The target is an HTH arsR-type domain-containing protein.

Target sequence: MSIKPVVTQNTTAMTPGSDEGTFPTGPVAGVQQLLVALADPVRLEMVRRLRNTGVPMACAQLYDGINKSTATHHFKTLREAGITERLVIDGQTHQRLRADEVDAAVPGLLDSIVDSANREATARVGS

Starting antibody Fv, with each chain numbered sequentially: VH: EVKLQESGPSLVKPSQTLSLTCSVTGDSVINGQWSWIRQFPGNRLEYMGFVDVDGITLYNPSLKSRISITRDTSKNQYYLDLNSVTTEDTAVYYCANYYKGYWGQGTTVTVSS VL: DIELTQSPATLSVTPGNSVSISCRASQSSSTSSGSSVMFWYQQKSHESPRLLIKYASTLLSGIPSRFSGSGSGTDFTLSINSVETEDLAVYFCQQRYLFSFTFGGGTKLEIK

All structures and binding outcomes here are computed predictions, not measurements.

Consider light F99Y, at a CDR-L3 phenylalanine resting on target Val55 and Pro56. Does it raise, lower or preserve predicted binding? It lowers it. The variant cannot be placed reliably, so contacts offer no explanation. The starting design remains the template, the best so far and the basis for the next trial.

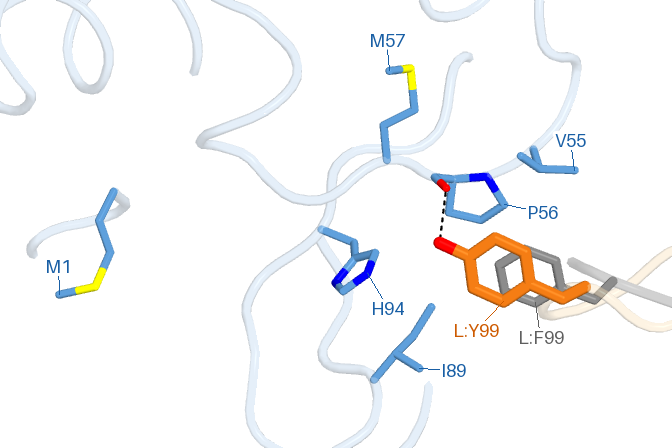
Light F99Y is shown with the old side chain gray, the new one orange, and target residues, including Val55 and Pro56, blue. Dashes in these pictures mark polar contacts in a single prediction; the description keeps to bonds found in a majority of the models.

Would heavy L58Y, at a CDR-H2 leucine grazing target Val55, bind any differently from the template? Yes, far more weakly, by prediction. The ring may be hard to accommodate, but there is no dependable pose to confirm that.

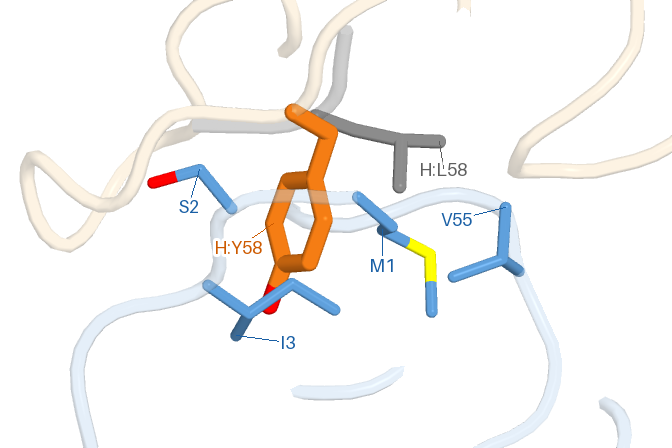
Heavy L58Y is overlaid on the template's pose near target Ile3 and Val55.

Is heavy M in that spot, L58M, better, worse or a tie against the leucine beside target Val55? Worse in the model, again with an uncertain pose. A flexible chain also loses, so ring bulk is probably not the whole story.

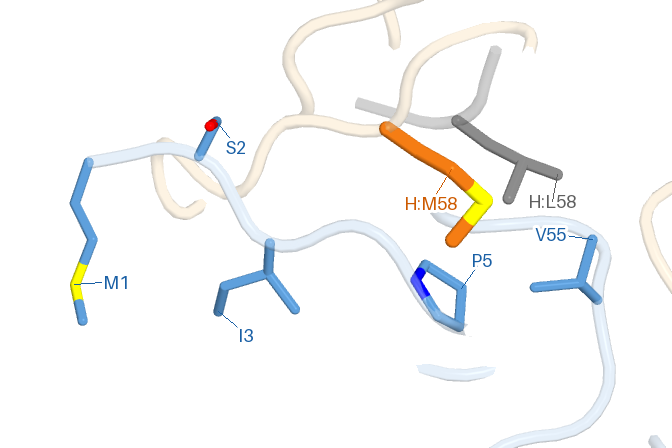
Heavy L58M appears with target Ile3, Pro5 and Val55.

Would the antibody bind better or worse after heavy T57I, at a CDR-H2 threonine with no lasting target contact? Better, as computed, and it becomes the template. Isoleucine only brushes target Thr8, Asn10 and Thr11, but the pose shifts and light Ser35 gains a hydrogen bond to target Glu101. The benefit may be indirect.

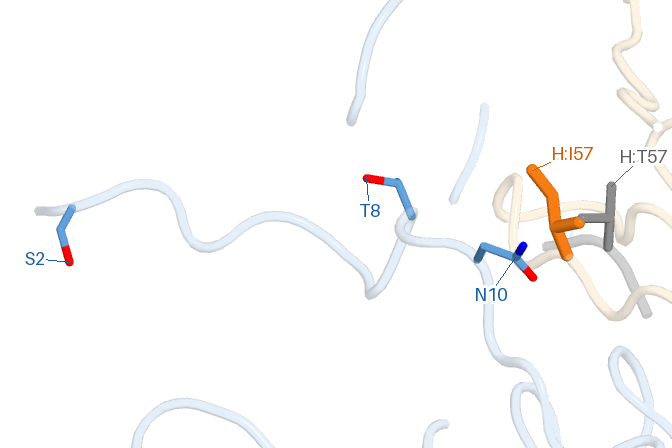
Heavy T57I appears with target Ser2, Thr8 and Asn10.

Consider heavy Y99R, at a CDR-H3 tyrosine lying against target Arg51 and hydrogen-bonding to the target's Gly54 backbone. Does predicted binding rise, fall or hold? It rises, and the change is kept. In an adjusted pose, arginine forms salt bridges with target Asp111 and Asp115, which plausibly outweigh repulsion from target Arg51.

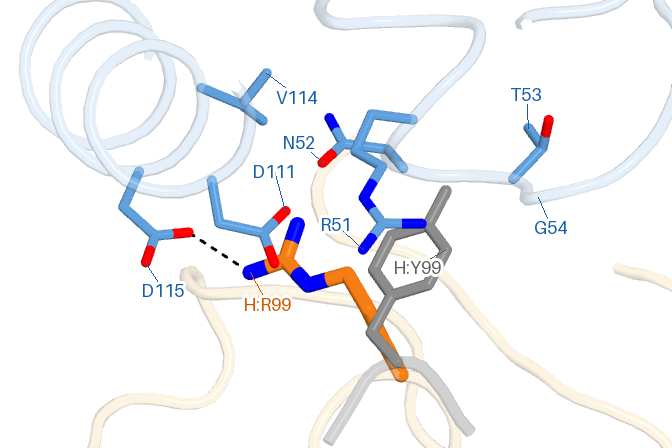
Heavy Y99R is drawn among target Arg51, Gly54, Asp111 and Asp115.

Would heavy Y98L, at a CDR-H3 tyrosine without a stable target contact, alter binding? Yes, it is predicted to strengthen it, and joins the template. Leucine makes no stable contact either, but heavy Ile30 gains a backbone hydrogen bond to target Asn118 and heavy Phe50 reaches target Val55. The smaller residue may let the antibody settle differently.

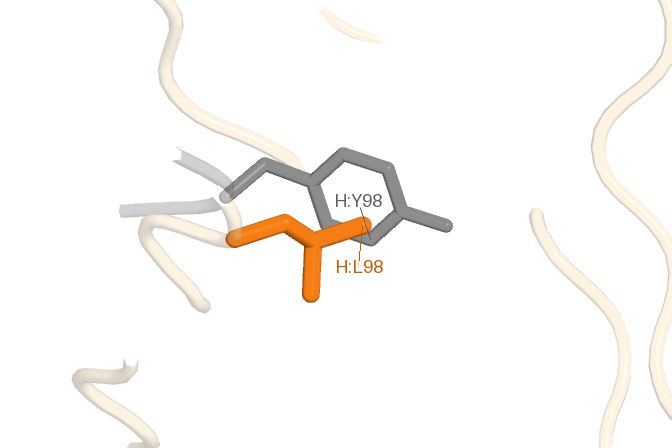
Heavy Y98L is shown with no target residue near enough to draw.

Is heavy R99F, replacing the arginine paired with target Asp111 and Asp115, better, worse or a tie? Far worse in the model. Phenylalanine rests on target Gly54 and both salt bridges vanish. With tyrosine also ranking below arginine, this site appears to prefer positive charge to an aromatic ring.

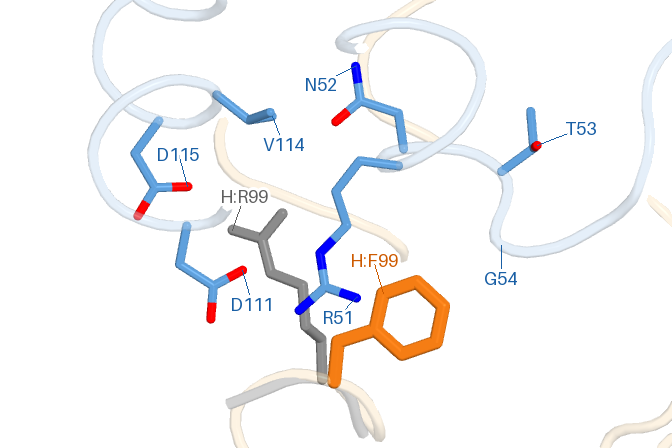
Heavy R99F is drawn among target Gly54, Asp111 and Asp115.

Heavy Ile57 now lacks a steady contact, heavy Leu58 grazes target Val55, and light Tyr55 in CDR-L2 leans on target Asp100. Would binding be better or worse after heavy I57Y/L58I with light Y55N? Worse, as computed. Heavy Tyr57 brushes target Val6, heavy Ile58 meets target Thr8 and Val55, and light Asn55 scarcely reaches target Asp100. Heavy Arg99 loses its bridge to target Asp115, which may contribute, but no single change can be blamed.

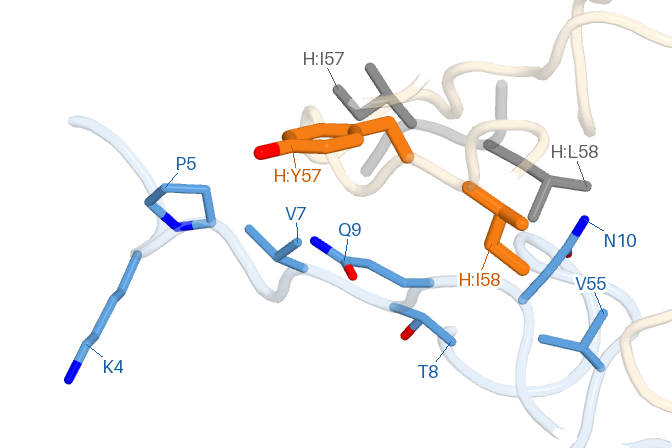
Heavy I57Y/L58I appears with target Val7, Thr8 and Val55.

Consider heavy F50Y, at a CDR-H2 ring touching target Thr53 and Val55. Does it raise, lower or preserve predicted binding? It lowers it. Tyrosine hydrogen-bonds to the target's Thr53 backbone but leaves Val55, while heavy Ile30 loses target Asn118 and Arg119. Accommodating the hydroxyl may cost more than the new bonds return.

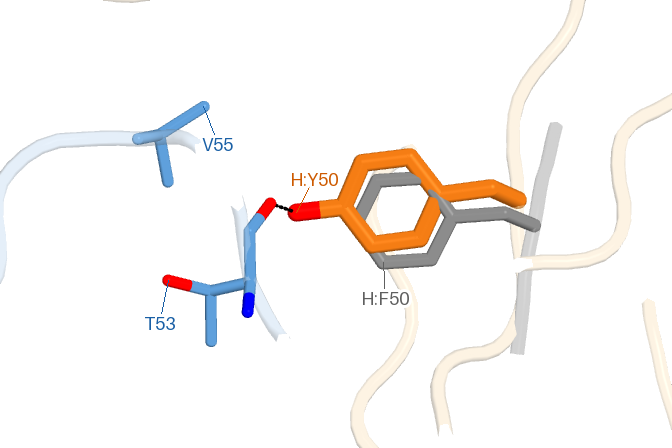
Heavy F50Y sits beside target Thr53 and Val55.

Would light S33E, at a CDR-L1 serine hydrogen-bonded to target Glu101, bind differently from the template? Yes, more weakly, by prediction. Glutamate gains a salt bridge to target Arg98, but gives up the hydrogen bond and sits against target Glu101, where like charges probably repel.

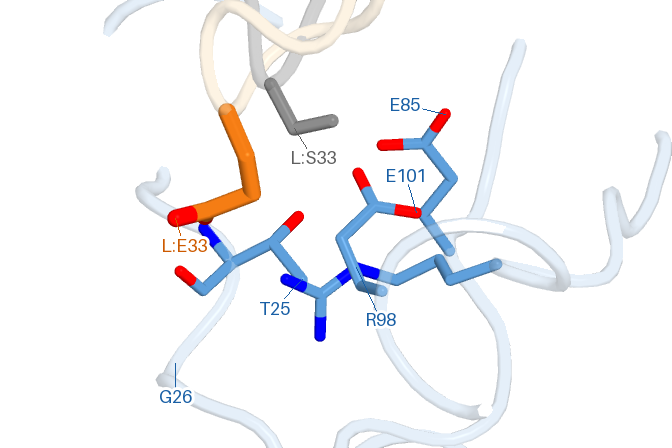
Light S33E is drawn among target Glu85, Arg98 and Glu101.

Is light V37Y, at a CDR-L1 valine just reaching target Arg96, better, worse or a tie? Better in the model, so it is carried forward. The larger side chain lies against target Arg96, plausibly filling space valine cannot. The pose also moves, pairing the backbones of heavy Ile57 and target Val7 and bringing heavy Leu58 and Pro61 onto target Gln9.

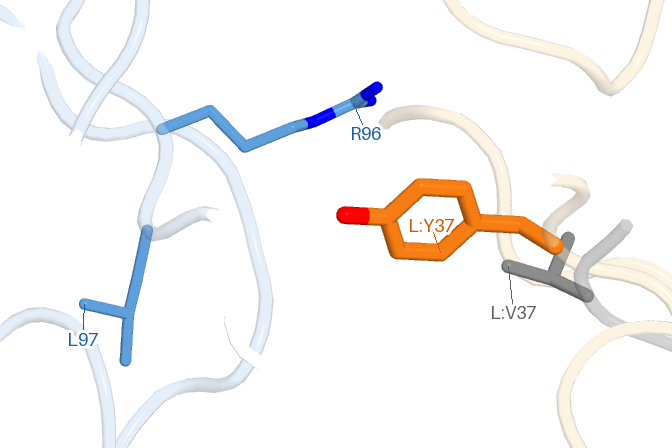
Light V37Y sits beside target Arg96 and Leu97.

Heavy Leu58 now contacts target Val7 and Gln9, light Thr31 in CDR-L1 contacts target Glu85 and Arg96, and light Phe101 in CDR-L3 contacts target Val55. Would binding be better or worse after heavy L58I with light T31R/F101Y? Far worse, as computed. Light Arg31 forms salt bridges with target Asp19 and Glu85 but approaches the positive target Arg96. Heavy Ile58 and light Tyr101 hardly touch the target, and the backbone bond to target Val7 goes. Lost packing may outweigh the new bridges, though the changes cannot be separated.

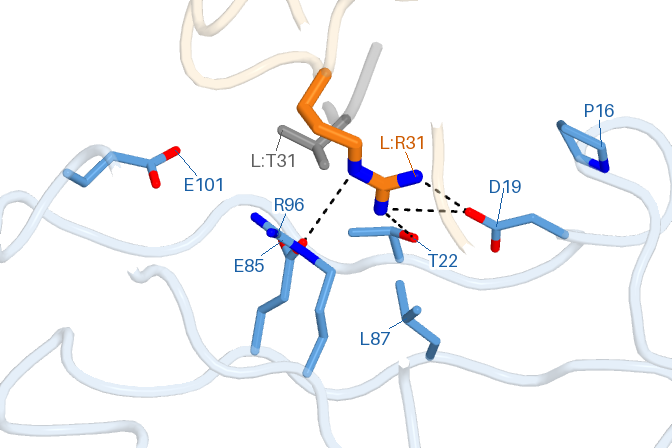
Light T31R is drawn among target Asp19, Thr22, Glu85 and Arg96.

Consider light Y55N alone, removing the ring that leans on target Asp100. Does predicted binding rise, fall or hold? It falls. Asparagine hydrogen-bonds to that aspartate, but light Ser35 loses its own bond there and heavy Arg99 loses its bridge to target Asp115. The ring may steady the wider pose.

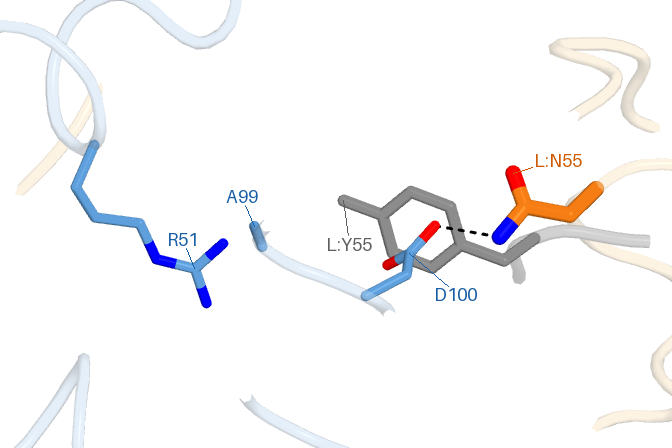
Light Y55N appears with target Arg51, Ala99 and Asp100.

Would light S100P, at a CDR-L3 serine skimming target Gln9, alter binding? Yes, it is predicted to weaken it greatly. Proline makes no lasting contact, and as the pose moves, heavy Ile30 loses target Asn118 and Arg119 and heavy Ile56 loses target Thr53. Proline's restricted backbone may reshape the loop.

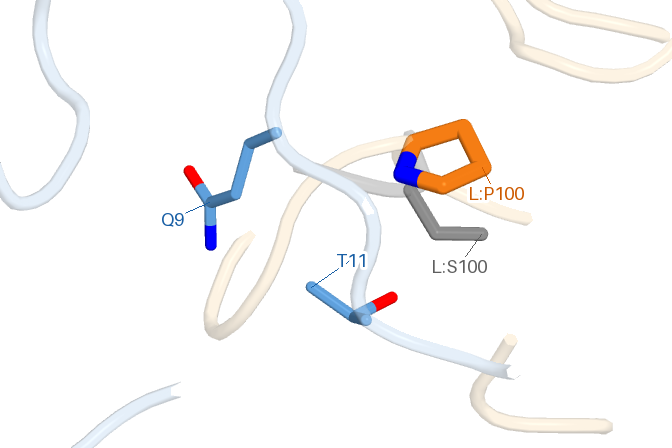
Light S100P appears with target Gln9 and Thr11.

In CDR-H1, heavy Asn31 touches target Asp115 and heavy Gly32 grazes target Asn52 and Asn118. Light Phe99 contacts target Val7, Gln9, Val55, Pro56 and Ile89. Is heavy N31L/G32N with light F99Y better, worse or a tie? Better in the model, and all three enter the template. Heavy Leu31 lies against target Asn118, Arg119 and Thr122, while heavy Asn32 has no stable contact. Light Tyr99 leaves target Gln9 but keeps the nonpolar contacts and hydrogen-bonds to the target's Pro56 backbone. Light F99Y alone loses on the starting design, so either its surroundings now suit it or the other changes compensate.

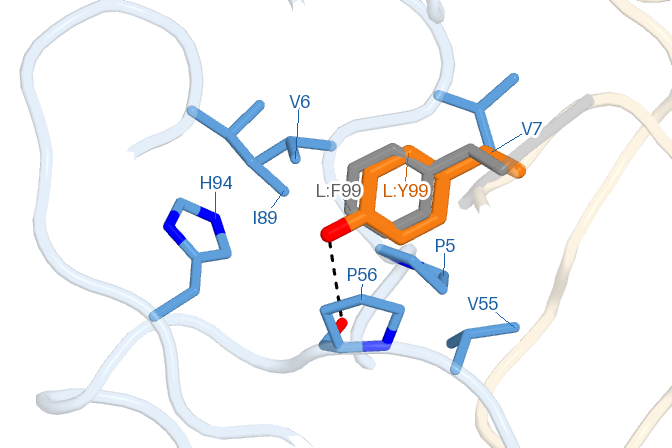
Light F99Y is drawn among target Val7, Val55, Pro56 and Ile89.

Would binding be better or worse after light S33R, at a serine now touching target Thr25 and hydrogen-bonded to target Glu85 and Glu101? Neither: it is expected to be similar, and the template stays. Arginine forms salt bridges with both glutamates, perhaps offset by its closeness to target Arg98.

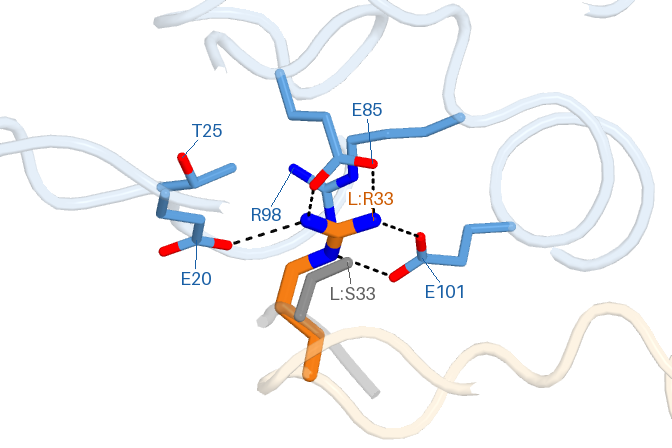
Light S33R is drawn among target Thr25, Glu85, Arg98 and Glu101.

Consider heavy I57L, at an isoleucine now grazing target Pro5. Does it raise, lower or preserve predicted binding? It roughly preserves it, and isoleucine stays. Leucine only brushes target Val7 and Thr8, suggesting that either aliphatic side chain serves at this edge.

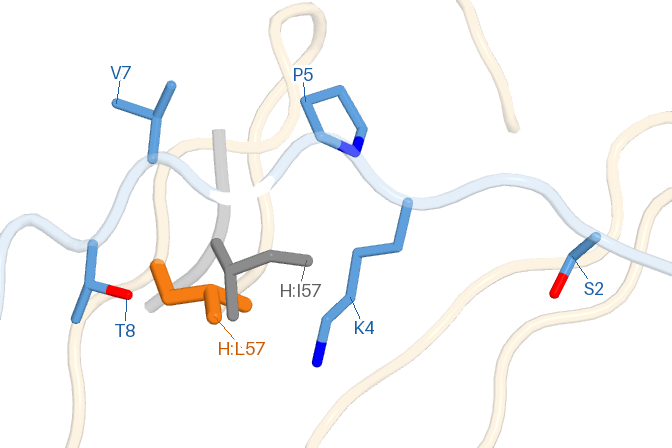
Heavy I57L appears with target Pro5, Val7 and Thr8.

Which design is best overall? It carries heavy N31L/G32N/T57I/Y98L/Y99R and light V37Y/F99Y, and is predicted to bind far better than the start, with a confidently modelled interface.

Final design: VH: EVKLQESGPSLVKPSQTLSLTCSVTGDSVILNQWSWIRQFPGNRLEYMGFVDVDGIILYNPSLKSRISITRDTSKNQYYLDLNSVTTEDTAVYYCANLRKGYWGQGTTVTVSS VL: DIELTQSPATLSVTPGNSVSISCRASQSSSTSSGSSYMFWYQQKSHESPRLLIKYASTLLSGIPSRFSGSGSGTDFTLSINSVETEDLAVYFCQQRYLYSFTFGGGTKLEIK

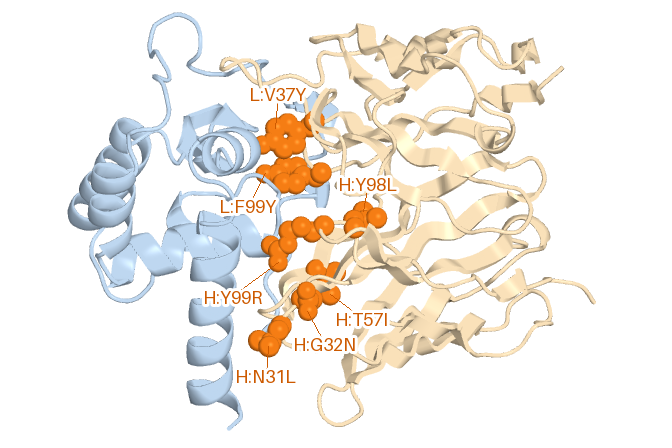
The final complex shows the target in pale blue, the antibody in pale orange and the changed side chains as orange spheres.

What does this target want from a binder? On the heavy chain, the predictions favor arginine at 99, beside target Arg51 and near Asp111 and Asp115, although the final model shows a bond to the Arg51 backbone rather than the earlier salt bridges. They favor heavy Phe50 on target Thr53, leucine at heavy 58 and 98, and isoleucine or leucine at heavy 57. Heavy Leu31 covers the target helix around Arg119, but its benefit is not isolated.

On the light chain, they favor Tyr37 against target Arg96 and Tyr55 against target Asp100. Aromatic rings at light 99 and 101 cover the nonpolar patch around target Val55, and serine or arginine suits light 33.

The predictions disfavor aromatics at heavy 99, tyrosine at heavy 50, tyrosine or methionine at heavy 58, glutamate at light 33, asparagine at light 55 and proline at light 100. A new hydrogen bond or salt bridge often fails to improve predicted binding when existing contacts are lost along with it.